Reshaping a nanobody against an Actinomycetota protein

The target is an unannotated protein from an Actinomycetota bacterium, possibly just one domain of it: MPYKNVELLINGMEDLPEYRLTLCSKVDPKRREQLLASSSQEVRSRIVFVNGMSEANYSEILDDSFALVTASKDEGFGIPVIEAMSRSIPVVLSDIPIFREVASAAGRFFNPDSPSVFALAIKSLEEIGSWQKASKTSLERAKAFSWDDSAGKLNLLIQGLRD

The starting binder is a nanobody of 122 residues: QVQLQESGGGLVQAGGSLRLSCAAAGRTSGIKNMGWFRQAPGKEREFVGTMRLSFGSTYYADSVKGRFIISRDNAKNTVYLQMNSLKPEDTAVYYCAAPRGTSPEPEDFVYWGQGTQVTVSS

Predicted starting complex, target first:
Amino acid sequence: MPYKNVELLINGMEDLPEYRLTLCSKVDPKRREQLLASSSQEVRSRIVFVNGMSEANYSEILDDSFALVTASKDEGFGIPVIEAMSRSIPVVLSDIPIFREVASAAGRFFNPDSPSVFALAIKSLEEIGSWQKASKTSLERAKAFSWDDSAGKLNLLIQGLRD
Amino acid sequence: QVQLQESGGGLVQAGGSLRLSCAAAGRTSGIKNMGWFRQAPGKEREFVGTMRLSFGSTYYADSVKGRFIISRDNAKNTVYLQMNSLKPEDTAVYYCAAPRGTSPEPEDFVYWGQGTQVTVSS
């Protein structure tokens, strides 16, 4: 699963015992078993799969989340990053050019081949004041994507996805 | 809508402690942040601290850092401000407040309590 790399996030959860990972996409039961195959029972108990999302339901999950995370190695995830930032949610992202462009200074970036670096990026938000500062920086970055600016920037992201 | 009610204010000697409470009522499910502000006579309203309610992350103004502690009781929809090592300059009306959504920015705080007076004598 080189393009989605969800297994890396699940593996990083070994270093994040006080966290849950919520996967907001359709994953059939067989695929869930495959994703969890190498995980301890303790990690498995903290992975939540949510299928069939309304926009309102997704927004509620996002608003209660510590961070939006992705380990994607392709450029297909720019719009969800902007959405999370617009809701004042910190973003922890694989270090690829499109995510650096979208999140800029608001992003915390990690090597998409390293579960431990992902976990360290999440833990960096635990320092006193760090989460609130990241939340503010996310909101400020999202404001750069006004309707006219967002249409132009989203068009570039969509073109990059097709490339 | 959301109603916020502060309590716990009063008169206290310098060096003493007080705990303020802020109870939220109404449509509280959308409230993700709560903050404390204060206003001394003749001065502008001043930020004291905030908490993200889902996981308890806090941020404090420098003037109160280390002395004031925000906490919450999820079951009671209540946020507290524990004020320790109080000084006469902490004398003010204390307000709790919340934004409509997830914004951390003070200008987006739109729900306000009525305020509770804290007076610190020397």

The site takes in the target's D63, D64, S65 and F66, its R87 and S88, and a mostly helical stretch from I128 to L139. The nanobody meets it chiefly through its CDR2 and CDR3 loops. Residues are numbered sequentially along each chain, not by an antibody scheme. All structures and binding outcomes here are computed, and none has been checked by experiment. Each round mutates the binder and compares the result with the current lead, which at first is the starting design.

Is R52Y predicted to be a stronger binder, a weaker binder, or no different? Much weaker. In CDR2, R52 hydrogen-bonds to the backbone of the target's D63 and lies against its W131. With tyrosine, no reliable binding pose emerges. A ring could suit W131, but probably cannot replace arginine's long, positively charged reach toward an acidic patch.

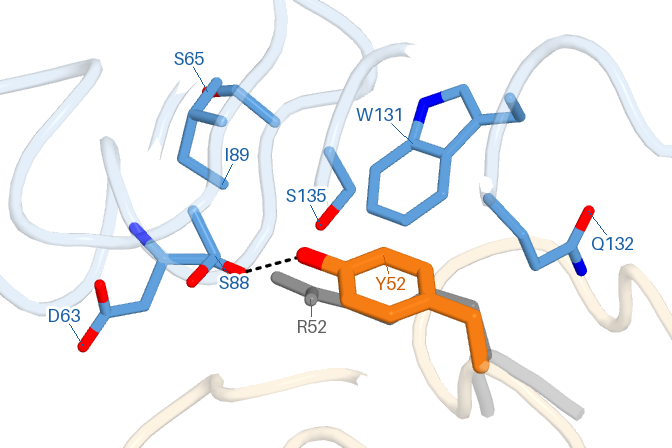
R52Y, with the old side chain in gray, the new one in orange, and target residues including D63 and W131 in blue. Dashes in these pictures mark polar contacts in a single prediction; only those that persist from model to model count as bonds in the text.

Does F55E/P104V weaken predicted binding? Yes, severely. F55 in CDR2 rests on the target's S65, F66 and W131, while P104 in CDR3 touches its K136. The variant cannot be placed with confidence. Putting a charge against aromatic rings may be costly, as may losing proline's stiffness, but this round cannot separate the two.

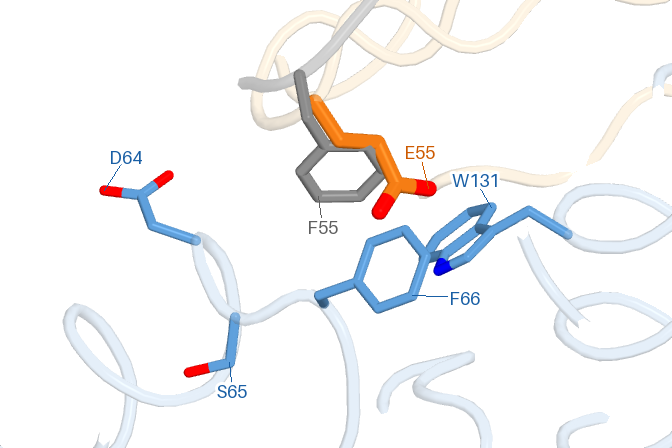
F55E, laid onto the earlier design's pose, near the target's S65, F66 and W131.

Is S103W expected to weaken or strengthen the association with the target? It weakens it greatly. S103 in CDR3 only grazes the target's S88 and L139, and the tryptophan variant has no dependable pose. Light contact need not mean spare room: the large indole may crowd the interface or distort the loop.

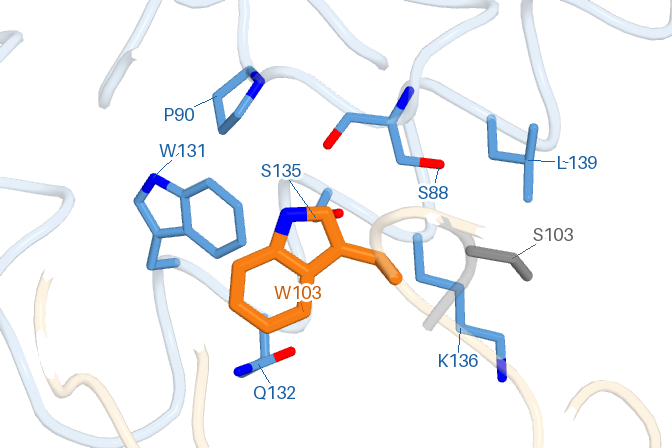
S103W, laid onto the earlier design's pose, near the target's S88 and L139.

Where does the prediction put T102V: stronger, weaker or unchanged? Weaker. T102 in CDR3 sits against the target's D63 and hydrogen-bonds to the backbone of its R87. With valine, the pose becomes uncertain. Valine has nearly the same shape as threonine but no hydroxyl, which suggests that the hydrogen bond matters.

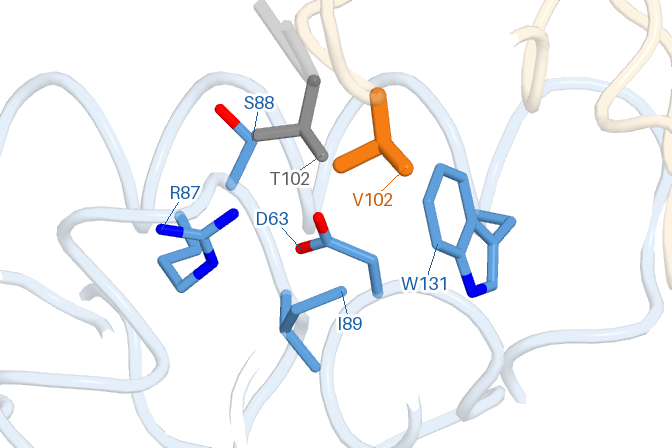
T102V beside the target's D63, R87 and S88.

Does Y59M weaken binding in the model? No, it strengthens it. Y59 in CDR2 leans on the target's Q132. Methionine keeps that contact and extends to the target's G129 and K133, while the binder's T50 also comes to touch Q132. A flexible chain may settle more easily along the helix in this setting. Y59M becomes the current lead.

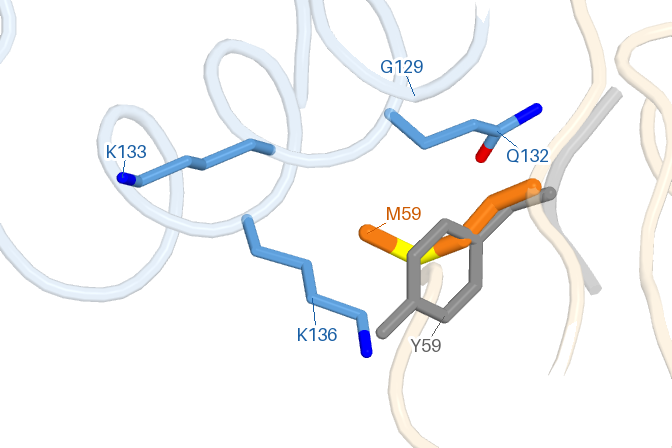
Y59M with the target's G129, Q132, K133 and K136.

Does R52D/M59Q loosen or tighten the predicted association? It loosens it sharply, leaving no trustworthy pose. Aspartate puts a negative charge where the binder's arginine met the target's acidic D63, and glutamine brings a polar tip to where methionine lay along the target's Q132 and K133. Given the R52Y result, losing arginine could be enough, but neither mutation is tested alone.

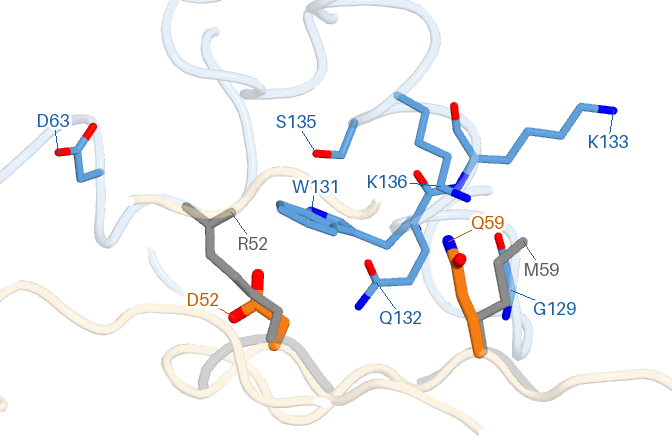
R52D/M59Q, laid onto the earlier design's pose, with target residues including D63, W131, Q132 and K133.

Should R52G be classed as stronger, weaker or unchanged in predicted binding? Far weaker, with no convincing pose. Glycine has no side chain to bond with the target's D63 backbone or cover its W131. Since it adds neither bulk nor charge, the likely problem is the loss of arginine itself, which also fits the tyrosine and aspartate variants.

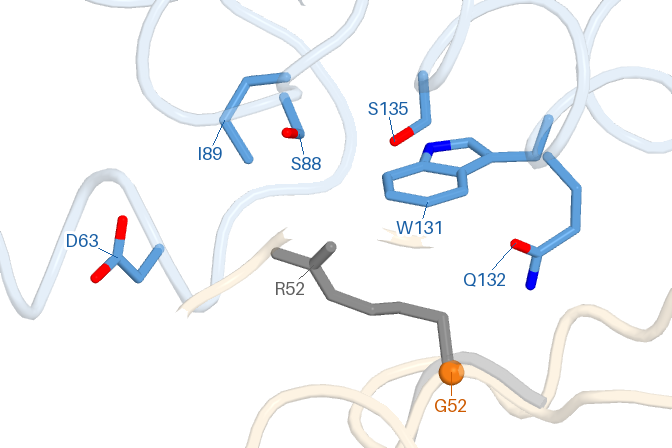
R52G, laid onto the earlier design's pose, near the target's D63 and W131.

Is F55P predicted to weaken binding? Yes, by a wide margin, and the model finds no firm placement for it. Proline offers much less surface than phenylalanine to the target's S65, F66 and W131. It also restricts the backbone and may bend CDR2 out of shape.

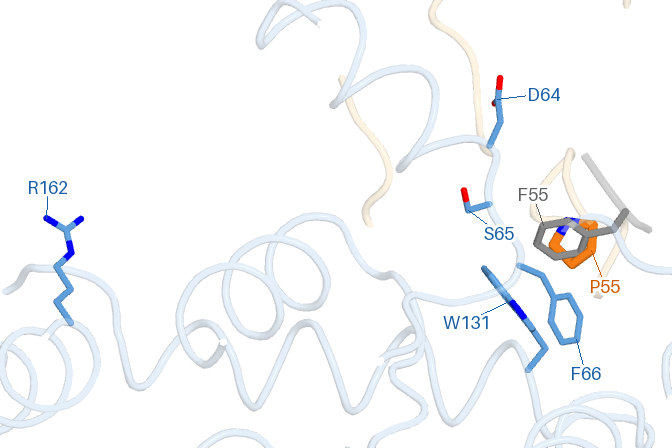
F55P near the target's S65, F66 and W131.

Does T50L weaken or strengthen the modelled association? It strengthens it. Threonine and leucine at this CDR2 position both touch the target's Q132, and the binder's S54 actually loses a contact with the target's D64. The contacts therefore do not explain the gain, although the larger, nonpolar leucine may fill the space beside Q132 better. The current lead is now T50L/Y59M.

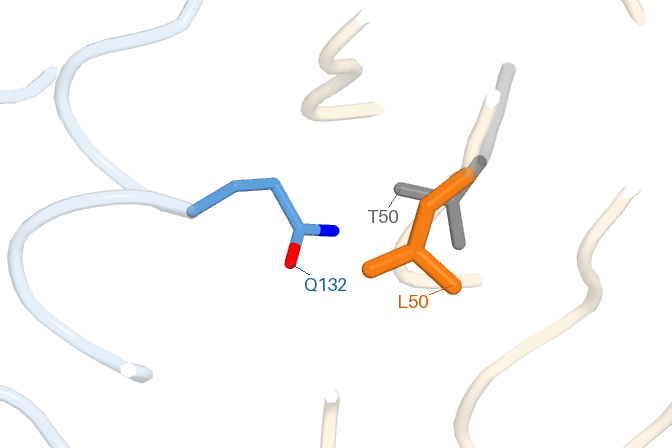
T50L next to the target's Q132.

Which describes S57A/M59L in the prediction: stronger, weaker or no change? Stronger. Like serine, A57 in CDR2 lies against the target's W131 and hydrogen-bonds to its Q132 through the backbone, so neither interaction needs the hydroxyl. L59 keeps methionine's contacts with the target's Q132 and K133 and adds K136. Both residues plausibly suit the nonpolar parts of these side chains, but neither can take the credit alone. The current lead becomes T50L/S57A/Y59L.

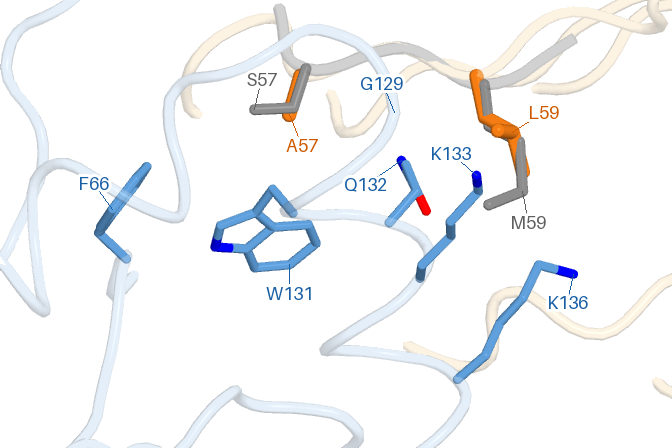
S57A/M59L with target residues including W131, Q132, K133 and K136.

Does S103D/D108R weaken computed binding? Yes, it does. In CDR3, D103 brushes the target's S88 and L139 just as serine did, while R108 loses aspartate's faint contact with L139. The loop seems to shift: the binder's T102 gains a backbone hydrogen bond to the target's S88, and its P104 trades S135 and K136 for S88 and L139. N33 in CDR1 also loses a hydrogen bond to the target's Q132. Either charge change could be responsible.

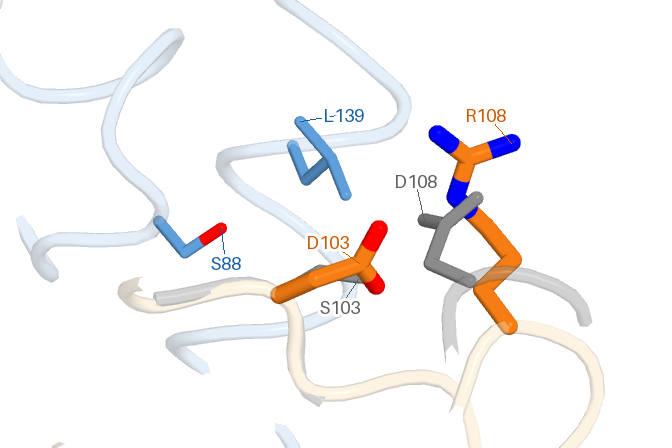
S103D/D108R with the target's S88 and L139.

Is K32Y predicted to strengthen or weaken the association? It does neither. K32 in CDR1 forms a salt bridge with the target's D64, whereas tyrosine rests against its D63, and the binder's N33 loses its bond to the target's Q132. Either the new contact compensates or the lost ones contribute little. The current lead keeps K32.

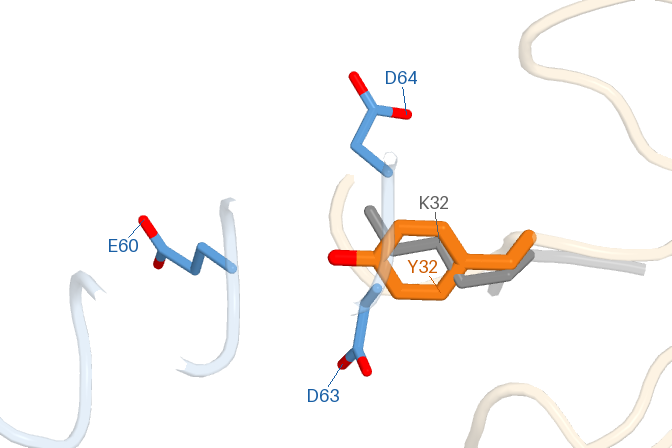
K32Y near the target's E60, D63 and D64.

Is T58L/L59Y a stronger binder, a weaker one or much the same in the model? Much the same, so it is not kept. The binder's position 58 bonds to the target's G129 backbone to backbone, which leucine does as well as threonine. Y59 keeps the target's Q132 and K133 but swaps K136 for G129. The binder's P104 slips off the target's S135 and loses its backbone bond to K136, while the binder's E105 leans on K136 and nears the like-charged E140. Tyrosine at 59 thus appears acceptable with these neighbors, so the earlier gain from replacing it may depend on context.

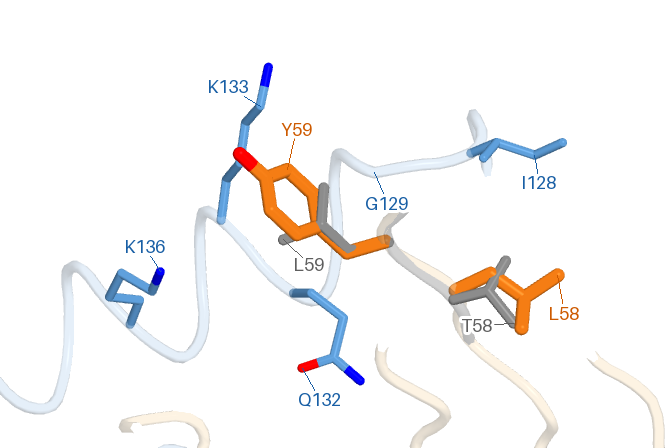
T58L/L59Y with target residues including G129, Q132, K133 and K136.

Is S103Y expected to weaken binding? Yes. Tyrosine makes fuller contact with the target's L139 than serine does, but the binder's P104 loses the target's S135 and its N33 loses the bond to Q132. Together with the tryptophan result, this suggests that bulk at 103 disturbs the surrounding fit by more than a new contact repays.

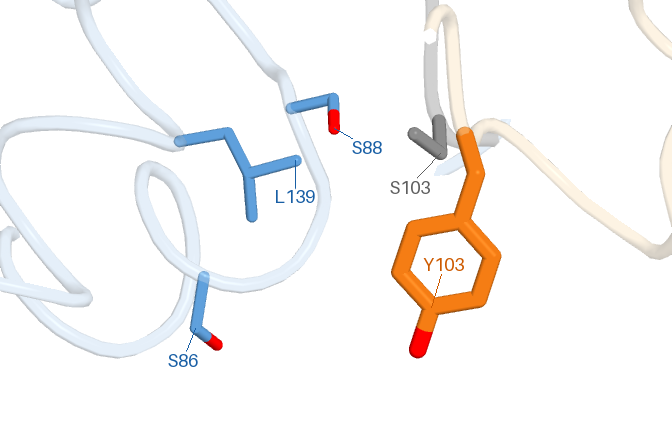
S103Y near the target's S86, S88 and L139.

Does F55Y weaken or strengthen the computed association? It weakens it. Tyrosine gains hydrogen bonds to the backbone of the target's D64 and F66 and touches its D64, S65, F66 and G160, but no longer rests on W131. Satisfying the added hydroxyl may draw the ring away from the tryptophan, and the new bonds apparently do not make up for that.

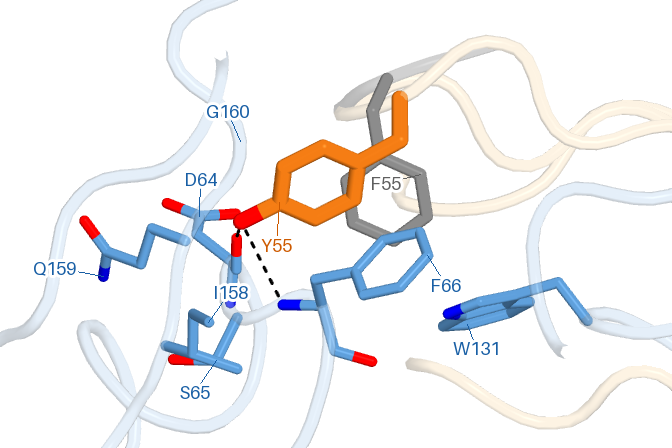
F55Y with target residues including D64, F66, W131 and G160.

Does L59I count as stronger, weaker or unchanged in the prediction? Unchanged. Isoleucine still lies along the target's Q132 and K133, exchanging K136 for G129. The binder's N33 loses its bond to Q132, its P104 loses both the S135 contact and the backbone bond to K136, and its E105 approaches the target's E140. That these shifts cost so little suggests some play in this part of the interface. The current lead keeps L59.

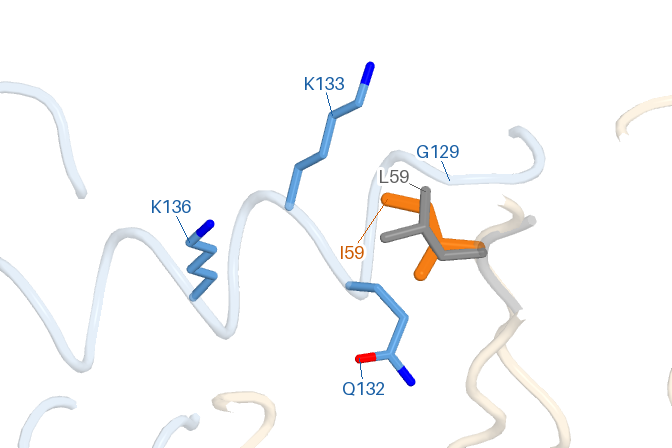
L59I with the target's G129, Q132, K133 and K136.

Does F55L weaken predicted binding? No, binding looks unaffected. Leucine covers the target's S65, F66 and W131 as phenylalanine does, although the binder's S54 loses a hydrogen bond to the target's D64 and its P104 leaves S135. Position 55 seems to need a sizable nonpolar group that reaches W131, aromatic or not. With no gain, F55 stays.

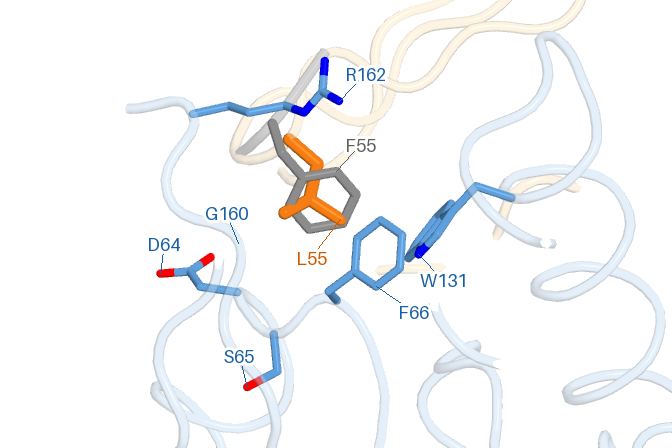
F55L with target residues including S65, F66 and W131.

Does T58I strengthen or weaken the modelled association? It does neither, and T58 stays. Isoleucine preserves the hydrogen bond between the binder's backbone and that of the target's G129. As with leucine here, the side chain seems to matter little because the main chain makes the contact.

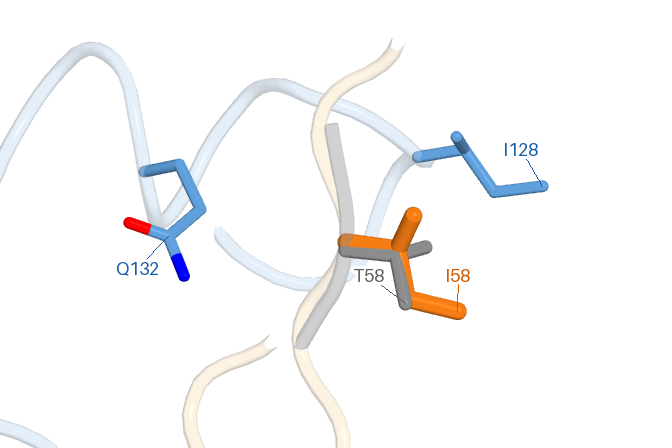
T58I near the target's I128 and Q132.

The best design overall carries T50L/S57A/Y59L, all in CDR2. It has a confidently modelled interface and is predicted to bind far better than the starting nanobody. Its sequence is: QVQLQESGGGLVQAGGSLRLSCAAAGRTSGIKNMGWFRQAPGKEREFVGLMRLSFGATLYADSVKGRFIISRDNAKNTVYLQMNSLKPEDTAVYYCAAPRGTSPEPEDFVYWGQGTQVTVSS

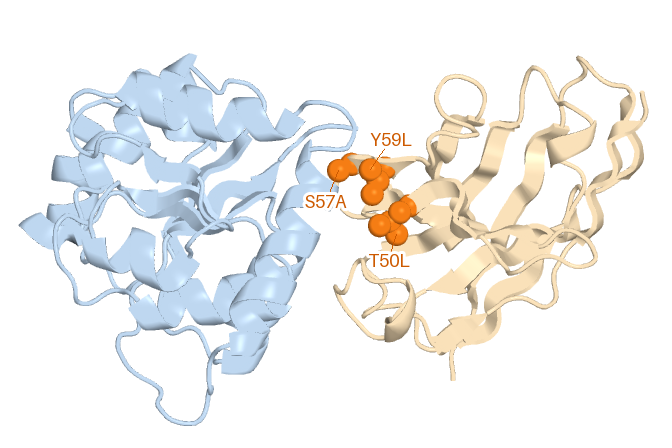
The whole final complex, with the target in pale blue, the binder in pale orange, and the side chains that differ from the start as orange spheres.

The predictions favor a binder that covers the target's W131 and bonds to the backbone nearby. Arginine at the binder's 52 touches W131 and bonds to the target's D63, and no replacement tried holds up. Position 55 suits phenylalanine or leucine against the target's S65, F66 and W131. Threonine at 102 supplies a hydroxyl that appears to hold the target's R87 backbone.

Along the target's helix around Q132, the predictions favor nonpolar side chains: leucine at the binder's 50, and alanine at 57 paired with leucine at 59, where isoleucine does about as well. The binder's 57 and 58 make their hydrogen bonds through the backbone, and 58 accepts threonine, leucine or isoleucine. Position 32 tolerates lysine or tyrosine. In CDR3, the final model has P104 against the target's S135 and K136, and E105 in a salt bridge with K136.

The predictions argue against replacing the binder's R52, removing the hydroxyl at 102, putting proline or tyrosine at 55, or placing a large ring at 103, where serine fares best. The pairs F55E/P104V and S103D/D108R are also disfavored, though the share of each mutation remains unknown.